The target is a deazaflavin-dependent oxidoreductase from the bacterial nitroreductase family: MTSSGYDCSRRPINSASSSRRTKINSSSKRSSEQYLYLISRGRRSGLPREIEIWFTEREGRFFVIAEYSTSKWVENIRSNPAVQVRVAGAQFAASARILSPETEPLLVIAVQNLSKEKYGWGDGLVVELLPSTRSEGP

The starting design is a 91-residue minibinder: QKKRKKRYSENRAKTIAGIFVQAAKDGKVSAEEFKELLSSQVSKLDPEYAEIIASVLEKNGLTEIAKTLLESPELTAETLISIFEELLRLQ

Predicted complex (target, then binder):
Amino acid sequence: MTSSGYDCSRRPINSASSSRRTKINSSSKRSSEQYLYLISRGRRSGLPREIEIWFTEREGRFFVIAEYSTSKWVENIRSNPAVQVRVAGAQFAASARILSPETEPLLVIAVQNLSKEKYGWGDGLVVELLPSTRSEGP
Amino acid sequence: QKKRKKRYSENRAKTIAGIFVQAAKDGKVSAEEFKELLSSQVSKLDPEYAEIIASVLEKNGLTEIAKTLLESPELTAETLISIFEELLRLQ
């Protein structure tokens, strides 16, 4: 469950997630998780597409980074920013926003640095996942 | 019509350039803050980064800073910080 690899944007959805679930009651435990599961919607079909991806968390928001411009999940988010996020056993609705390095460079570099510290890579296109539901707190 | 696998890896270079531009426009990024933001970049950056950064700087009227960056033999965190300090001094 934990050792899928270190390049978060290259790997497709892990087809087997059979380990027992562990509920995480604090944000510090969530930030130690290796993967986030992002569920986007196909723009014509409306069918869910789930990927397993590296992530960081900052100030109540989650961030993922795309390595390739041909990634279909990025295209889906451009078309429909309403996504679902599953991390540390919790699933919630979120709004995806692709960050521009030219208009928000300080936020982008902060996230890229967090990802580089956590996974050894963070140079790609940063996507913010803002939870849309009120939560009991991470 | 070739379909190519394009990487977003240049986004870090564009982000660094964006910080230079923001500092030039409003002065709200200090040299110490820039150094902190680069703390995870402790080694040489890809040579392509210099061209990307310079292009953004030139587009935003920072031609002399862009020239200094392109003339640097290596693009390291120390070099970027030095050039950033030069930008702030010229403001």
């Amino acid at each position: 469950m934990t050792s899928s690899g270190y390049d978060c944007s290259r790997r497709p959805i892990n087809s087997a997630s059979s380990s027992r679930r562990t509920k995480i009651n604090s944000s510090s435990k969530r930030s130690s998780e290796q993967y986030l599961y992002l569920i986007s919607r196909g723009r014509r079909s409306g069918l869910p597409r789930e990927i397993e991806i590296w992530f960081t968390e900052r100030e109540g928001r989650f961030f993922v980074i795309a390595e390739y411009s041909t990634s279909k999940w990025v295209e889906n988010i451009r078309s429909n920013p309403a996504v679902q996020v599953r991390v540390a056993g919790a699933q919630f609705a979120a709004s995806a926003r692709i960050l521009s390095p030219e208009t928000e460079p300080l936020l982008v570099i902060a996230v890229q640095n967090l990802s580089k510290e956590k996974y050894g890579w963070g140079d790609g296109l940063v996507v913010e996942l803002l939870p849309s539901t009120r939560s009991e707190g991470p | 019509q070739k379909k190519r696998k394009k990487r977003y890896s240049e986004n870090r270079a564009k982000t660094i350039a964006g910080i230079f531009v923001q500092a030039a426009k409003d002065g709200k990024v200090s040299a110490e803050e820039f150094k902190e933001l680069l703390s995870s970049q402790v080694s040489k950056l890809d040579p392509e980064y210099a061209e990307i950064i310079a292009s953004v700087l030139e587009k935003n009227g920072l031609t002399e800073i862009a020239k200094t960056l392109l003339e640097s033999p290596e693009l390291t965190a120390e070099t970027l910080i030095s050039i950033f300090e030069e930008l702030l001094r010229l403001q």

The site combines a target helix, carrying hydrophobic Pro105, Leu106, Val108 and Ile109 and polar Gln112, Asn113 and Lys116, with loops around Glu67, Pro101 and Gly124. The binder meets it mostly through helix 1. All structures and binding effects here are computed, not measured, and may be mistaken. Each mutant is made from the best binder so far, the parent.

## Mutant 1: positions 5 and 8

In helix 1, we change lysine 5 to arginine and tyrosine 8 to phenylalanine. Both touch target Tyr68, and Tyr8 also hydrogen-bonds to target Glu67 and Arg78. With these mutations, we see steady predicted binding, so the parent stays. Phe8 loses those bonds but keeps most of the packing, suggesting the ring matters more.

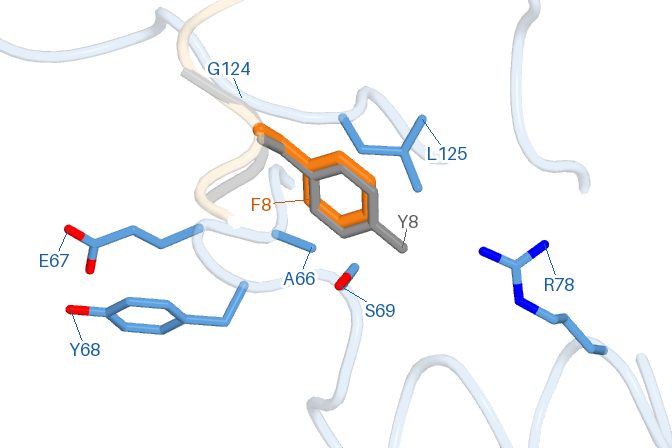
Tyrosine 8 (gray) to phenylalanine (orange), with target residues including Glu67, Tyr68 and Arg78 in blue. The close-ups each come from a single predicted structure, whose polar contacts are dashed; a bond that most other predictions lack is treated as absent in the text.

## Mutant 2: positions 8, 12 and 18

Next come tyrosine 8 to tryptophan, arginine 12 to aspartate and glycine 18 to lysine. Tyr8 lies against the target loops, Arg12 hydrogen-bonds to target Gln112 and Asn113, and Gly18 grazes target Pro101 and Pro105. Against the parent, predicted binding is far weaker, with no reliable pose. Crowding or repulsion from target Asp123 could be responsible.

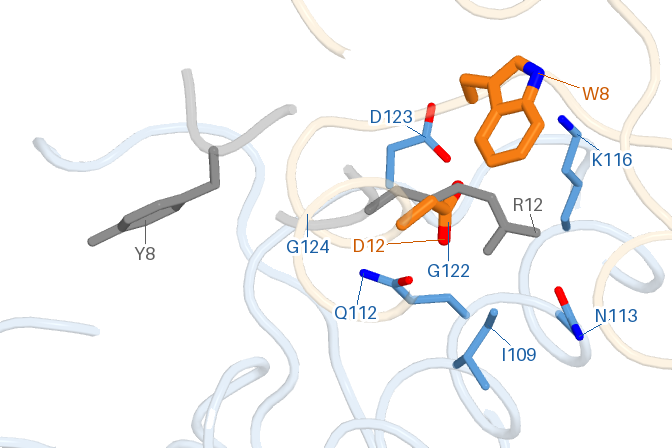
Tyrosine 8 to tryptophan and arginine 12 to aspartate, overlaid on the parent's pose near target Gln112, Asn113 and Asp123.

## Mutant 3: positions 15 and 40

This pairs threonine 15 to methionine with serine 40 to threonine. Thr15 rests against target Pro105, Val108 and Ile109, while Ser40, in helix 2, hydrogen-bonds to target Asn113. The predicted call is far worse. No convincing complex forms, perhaps because methionine is too long, though either mutation could be at fault.

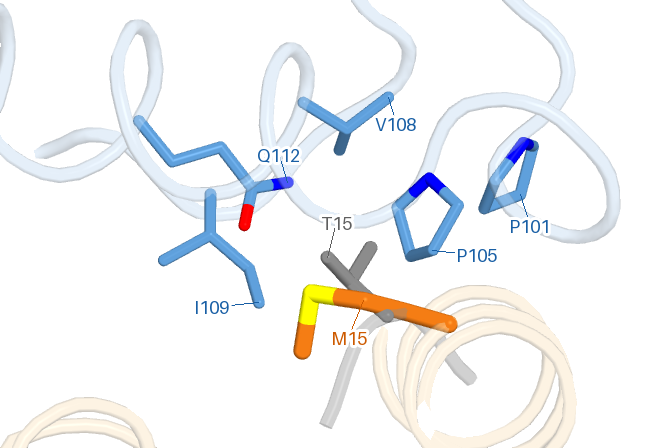
Threonine 15 to methionine, with target Pro105, Val108 and Ile109.

## Mutant 4: positions 7 and 41

Binder Arg7 forms a salt bridge with target Glu67, and Gln41 brushes target Lys116. If you change arginine 7 to glutamine and glutamine 41 to phenylalanine, predicted binding goes down. Gln7 hydrogen-bonds to target Ser69, but Phe41 finds no steady partner. The pose shifts and binder Lys5 and Lys6 lose contacts, which may add to the cost of the bridge.

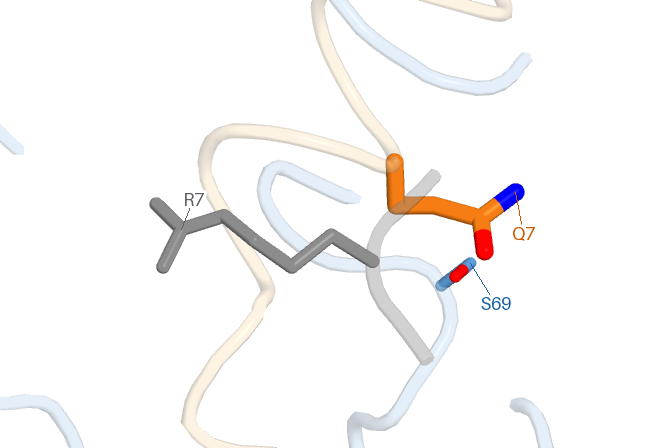
Arginine 7 to glutamine beside target Ser69, with the parent overlaid on the new pose.

## Mutant 5: position 19

Ile19, in helix 1, touches target Pro105, Leu106 and Ile109. The binder bearing isoleucine 19 to leucine is predicted to outperform the parent, and replaces it. Leu19 keeps Pro105 and Ile109, while a shifted pose brings binder Val56 against target Glu102 and gives up hydrogen bonds to target Glu67 and Ser69. The different branching may seat the helix better.

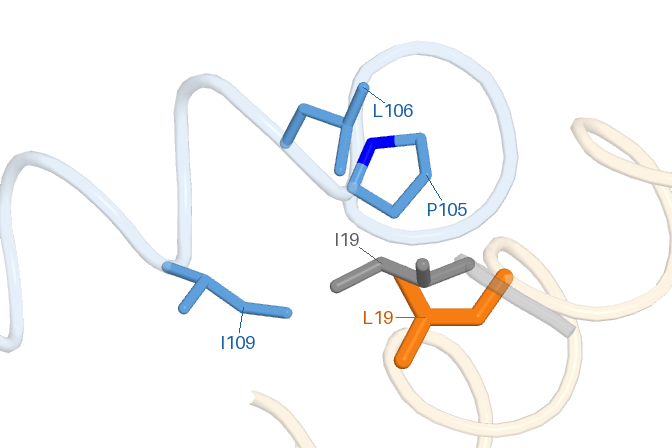
Isoleucine 19 to leucine, with target Pro105, Leu106 and Ile109.

## Mutant 6: position 56

Valine 56 to serine alters that helix 3 contact with target Glu102. Predicted binding strength seems lower than the parent's. Ser56 hydrogen-bonds to the glutamate, but a bond competing with water probably doesn't repay the lost packing.

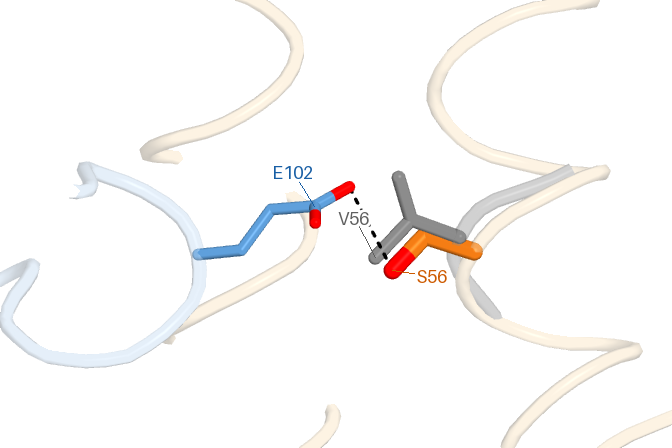
Valine 56 to serine beside target Glu102.

## Mutant 7: positions 19 and 37

Binder Leu19 and Leu37 both lean on target Ile109. If we introduce leucine 19 to arginine and leucine 37 to isoleucine, we see much looser predicted binding and no dependable pose. A charge on the hydrophobic patch is the likelier culprit, though it isn't tested alone.

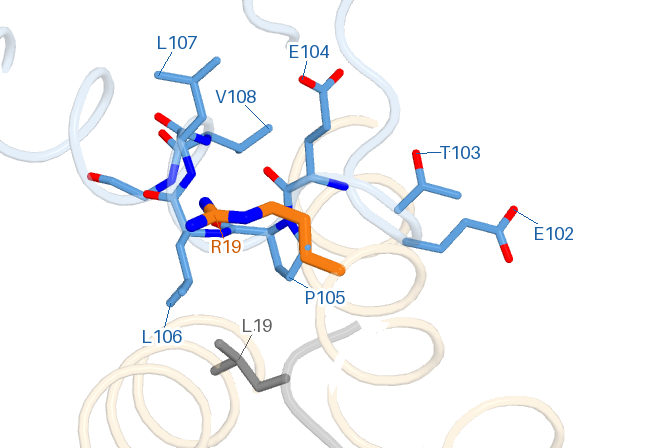
Leucine 19 to arginine, overlaid on the parent's pose near target Pro105, Leu106 and Ile109.

## Mutant 8: positions 7, 11 and 12

Here we change arginine 7 to tyrosine, asparagine 11 to leucine and arginine 12 to lysine. In this parent the arginines only skim the target, and Asn11 touches target Pro101. Predicted binding is stronger than the parent's, so all three carry forward.

Tyr7 lies against target Tyr68 and Ser69, Leu11 covers target Gly124 and Leu125, and Lys12 has no steady contact. Binder Arg4 also gains a salt bridge to target Glu67. Better packing across the loops plausibly explains the joint gain.

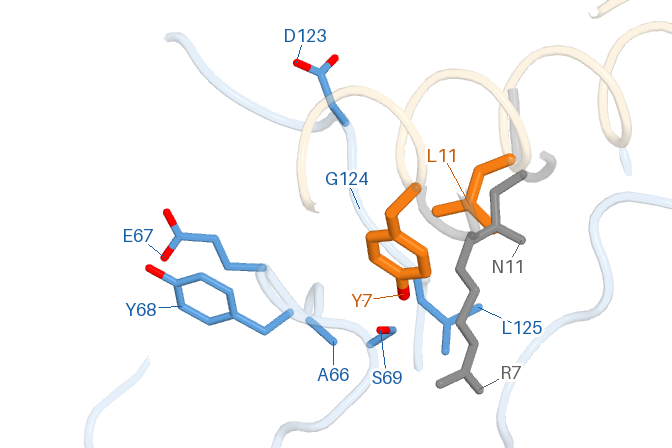
Arginine 7 to tyrosine and asparagine 11 to leucine near target Tyr68, Gly124 and Leu125, with the parent overlaid on the new pose.

## Mutant 9: positions 7 and 15

Tyrosine 7 to arginine removes the ring beside target Tyr68, and threonine 15 to isoleucine alters a contact with target Pro105 and Ile109. The predicted call is no real difference, so neither is kept. Arg7 makes only glancing contact, while Ile15 reaches target Pro101, Val108 and Ile109. A loss and a gain may be cancelling.

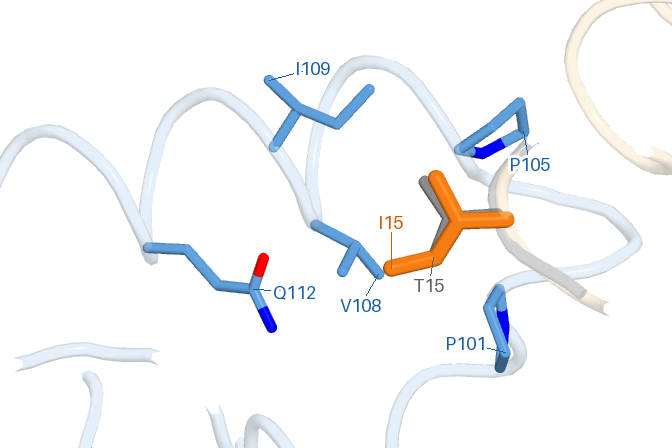
Threonine 15 to isoleucine, with target Pro101, Val108 and Ile109.

## Mutant 10: positions 15 and 18

Binder Thr15 and Gly18 both face target Pro105. Change threonine 15 to tyrosine and glycine 18 to phenylalanine, and predicted binding falls steeply. No trustworthy pose emerges, probably because two rings cannot fit where the helices approach so closely.

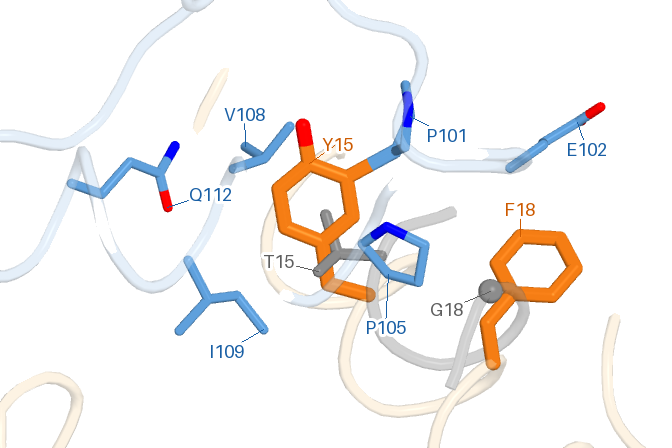
Threonine 15 to tyrosine and glycine 18 to phenylalanine, with target Pro101, Pro105 and Ile109.

## Mutant 11: position 24

Ala24, in helix 1, has no lasting target contact. The binder bearing alanine 24 to glycine is predicted to perform like the parent, which stays. Gly24 has no partner either, so the methyl group seems dispensable for binding.

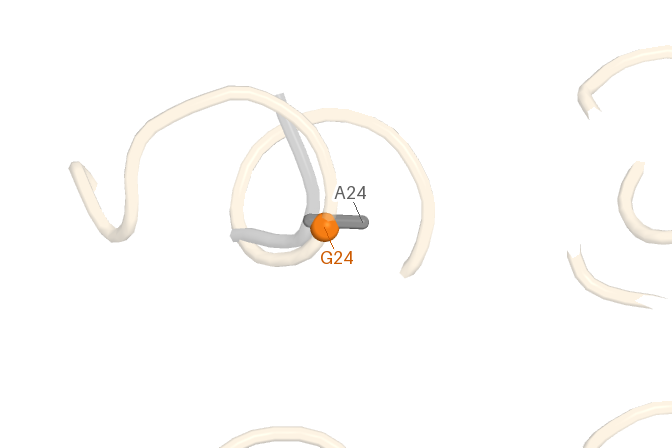
Alanine 24 to glycine, with the parent overlaid on the new pose and no target residue close enough to draw.

## Mutant 12: positions 19 and 42

We revert leucine 19 to isoleucine, against target Pro105 and Ile109, and change valine 42 to isoleucine at a loop position without steady contact. Predicted binding seems level with the parent's, so neither is kept. The contacts hold, hinting that leucine's earlier advantage depends on context.

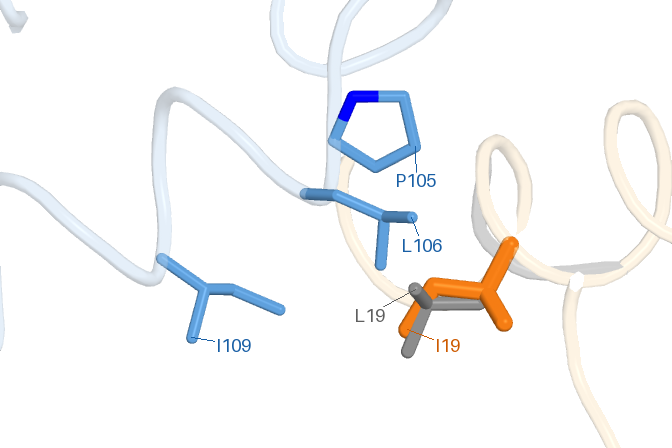
Leucine 19 to isoleucine, with target Pro105, Leu106 and Ile109.

## Mutant 13: positions 22 and 29

Gln22 in helix 1 and Val29 in the following loop scarcely reach target Leu106. If we introduce glutamine 22 to valine and valine 29 to isoleucine, we see tighter predicted binding, and this becomes the parent. Val22 meets target Pro105, while binder Ile29 and Leu37 contact Leu106. Together the mutations likely cover more of the hydrophobic patch.

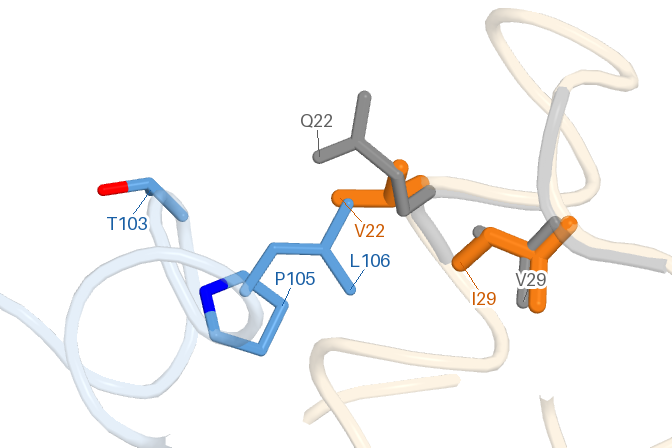
Glutamine 22 to valine and valine 29 to isoleucine, with target Thr103, Pro105 and Leu106.

## Mutant 14: positions 5 and 45

Lysine 5 to glutamate and leucine 45 to valine, the latter in a loop, alter residues with no steady target contact in this parent. Modelled binding comes out stronger, and both carry forward. Neither new residue engages the target, so the cause is unclear, although binder Lys12 gains a salt bridge to target Asp123.

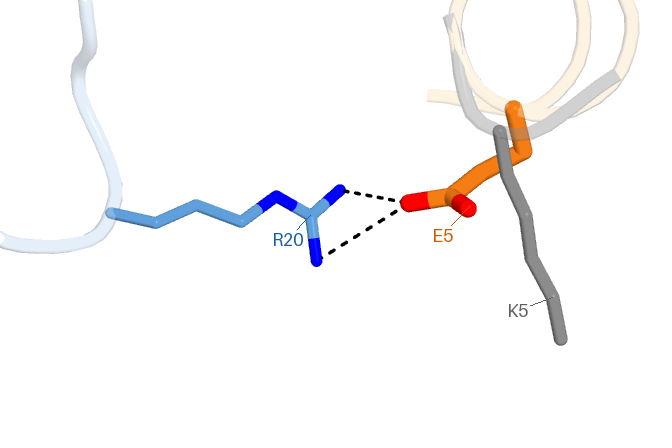
Lysine 5 to glutamate, with target Arg20.

## Mutant 15: position 18

Glycine 18 to glutamine adds a side chain where the binder skims target Pro101, Glu102 and Pro105. The predicted call is far worse, without a credible pose. This single mutation suggests there is too little room, consistent with the mutants carrying lysine and phenylalanine here.

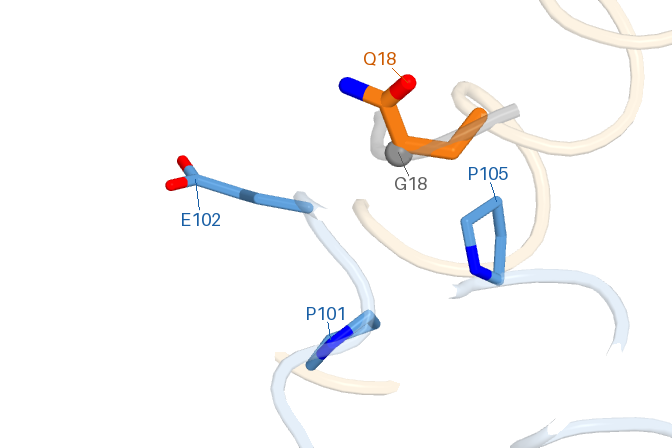
Glycine 18 to glutamine, with target Pro101, Glu102 and Pro105.

## Mutant 16: positions 4 and 29

Binder Arg4 pairs with target Glu67, and Ile29 touches target Leu106. If you change arginine 4 to glutamine and isoleucine 29 to tryptophan, predicted binding stays put, as does the parent. Gln4 hydrogen-bonds to the Glu67 backbone and Trp29 still covers Leu106, so both positions appear tolerant.

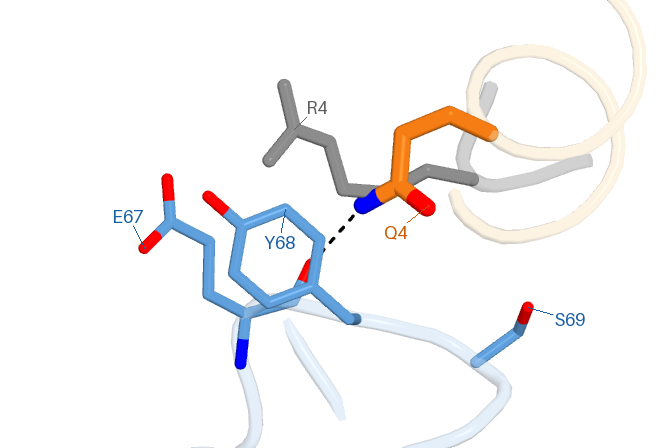
Arginine 4 to glutamine near target Glu67 and Tyr68, with the parent overlaid on the new pose.

## Mutant 17: positions 11, 15 and 84

This combines leucine 11 to asparagine, threonine 15 to isoleucine and phenylalanine 84 to tyrosine. Leu11 covers target Gly124 and Leu125, Thr15 meets the target helix, and Phe84, in helix 5, has no steady contact. The mutant is predicted to underperform the parent badly.

Asn11 hardly engages, Tyr84 has no partner, and binder Tyr7 and Tyr8 lose hydrogen bonds to the target backbone. Since Ile15 still packs and is tolerated in mutant 9, losing Leu11 is the main suspect.

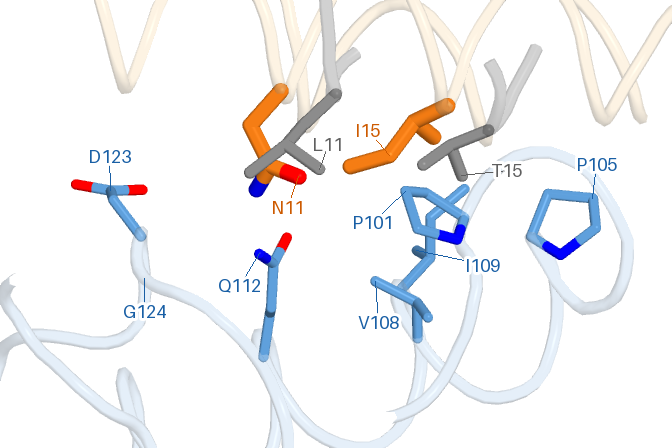
Threonine 15 to isoleucine and leucine 11 to asparagine, with target Pro101, Ile109 and Gly124.

## Mutant 18: position 41

Glutamine 41 to arginine replaces a helix 2 residue that touches target Ile109 and hydrogen-bonds to target Gln112. Predicted binding strength seems level with the parent's, so it isn't kept. Arg41 retains both contacts, and its charge probably offers nothing beside target Lys116.

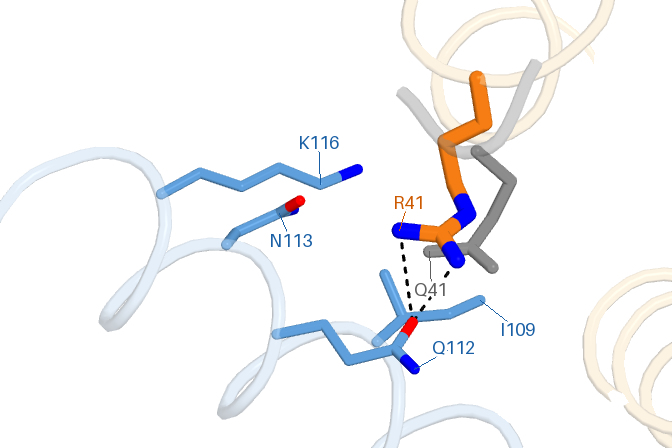
Glutamine 41 to arginine, with target Ile109, Gln112 and Lys116.

## What the target wants

The best design is mutant 14, predicted to bind far better than the start, with a confidently modelled interface: QKKREKYYSELKAKTIAGLFVVAAKDGKISAEEFKELLSSQVSKVDPEYAEIIASVLEKNGLTEIAKTLLESPELTAETLISIFEELLRLQ

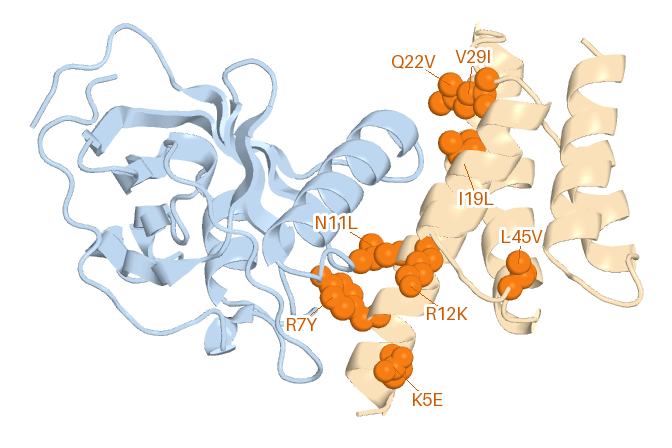
The final complex, with the target pale blue, the binder pale orange and side chains that differ from the start as orange spheres.

The binder's new residues are Glu5, Tyr7, Leu11, Lys12, Leu19, Val22, Ile29 and Val45. Only Leu19 is introduced alone, so the others share credit within their groups.

The predictions favor hydrophobic side chains at binder positions 19, 22, 29 and 37 over target Pro105, Leu106 and Ile109, with glycine at 18 and a compact residue at 15. Across the target loops, they favor leucine at 11, tyrosines at 7 and 8, and valine at 56. Salt bridges from binder Arg4, Lys12 and Lys59 to target Glu67, Asp123 and Glu102 accompany this packing, though the first two appear replaceable.

They argue against a sizeable side chain at 18 or serine at 56 and, less certainly because these come with other mutations, against long or aromatic residues at 15, arginine at 19 and asparagine at 11.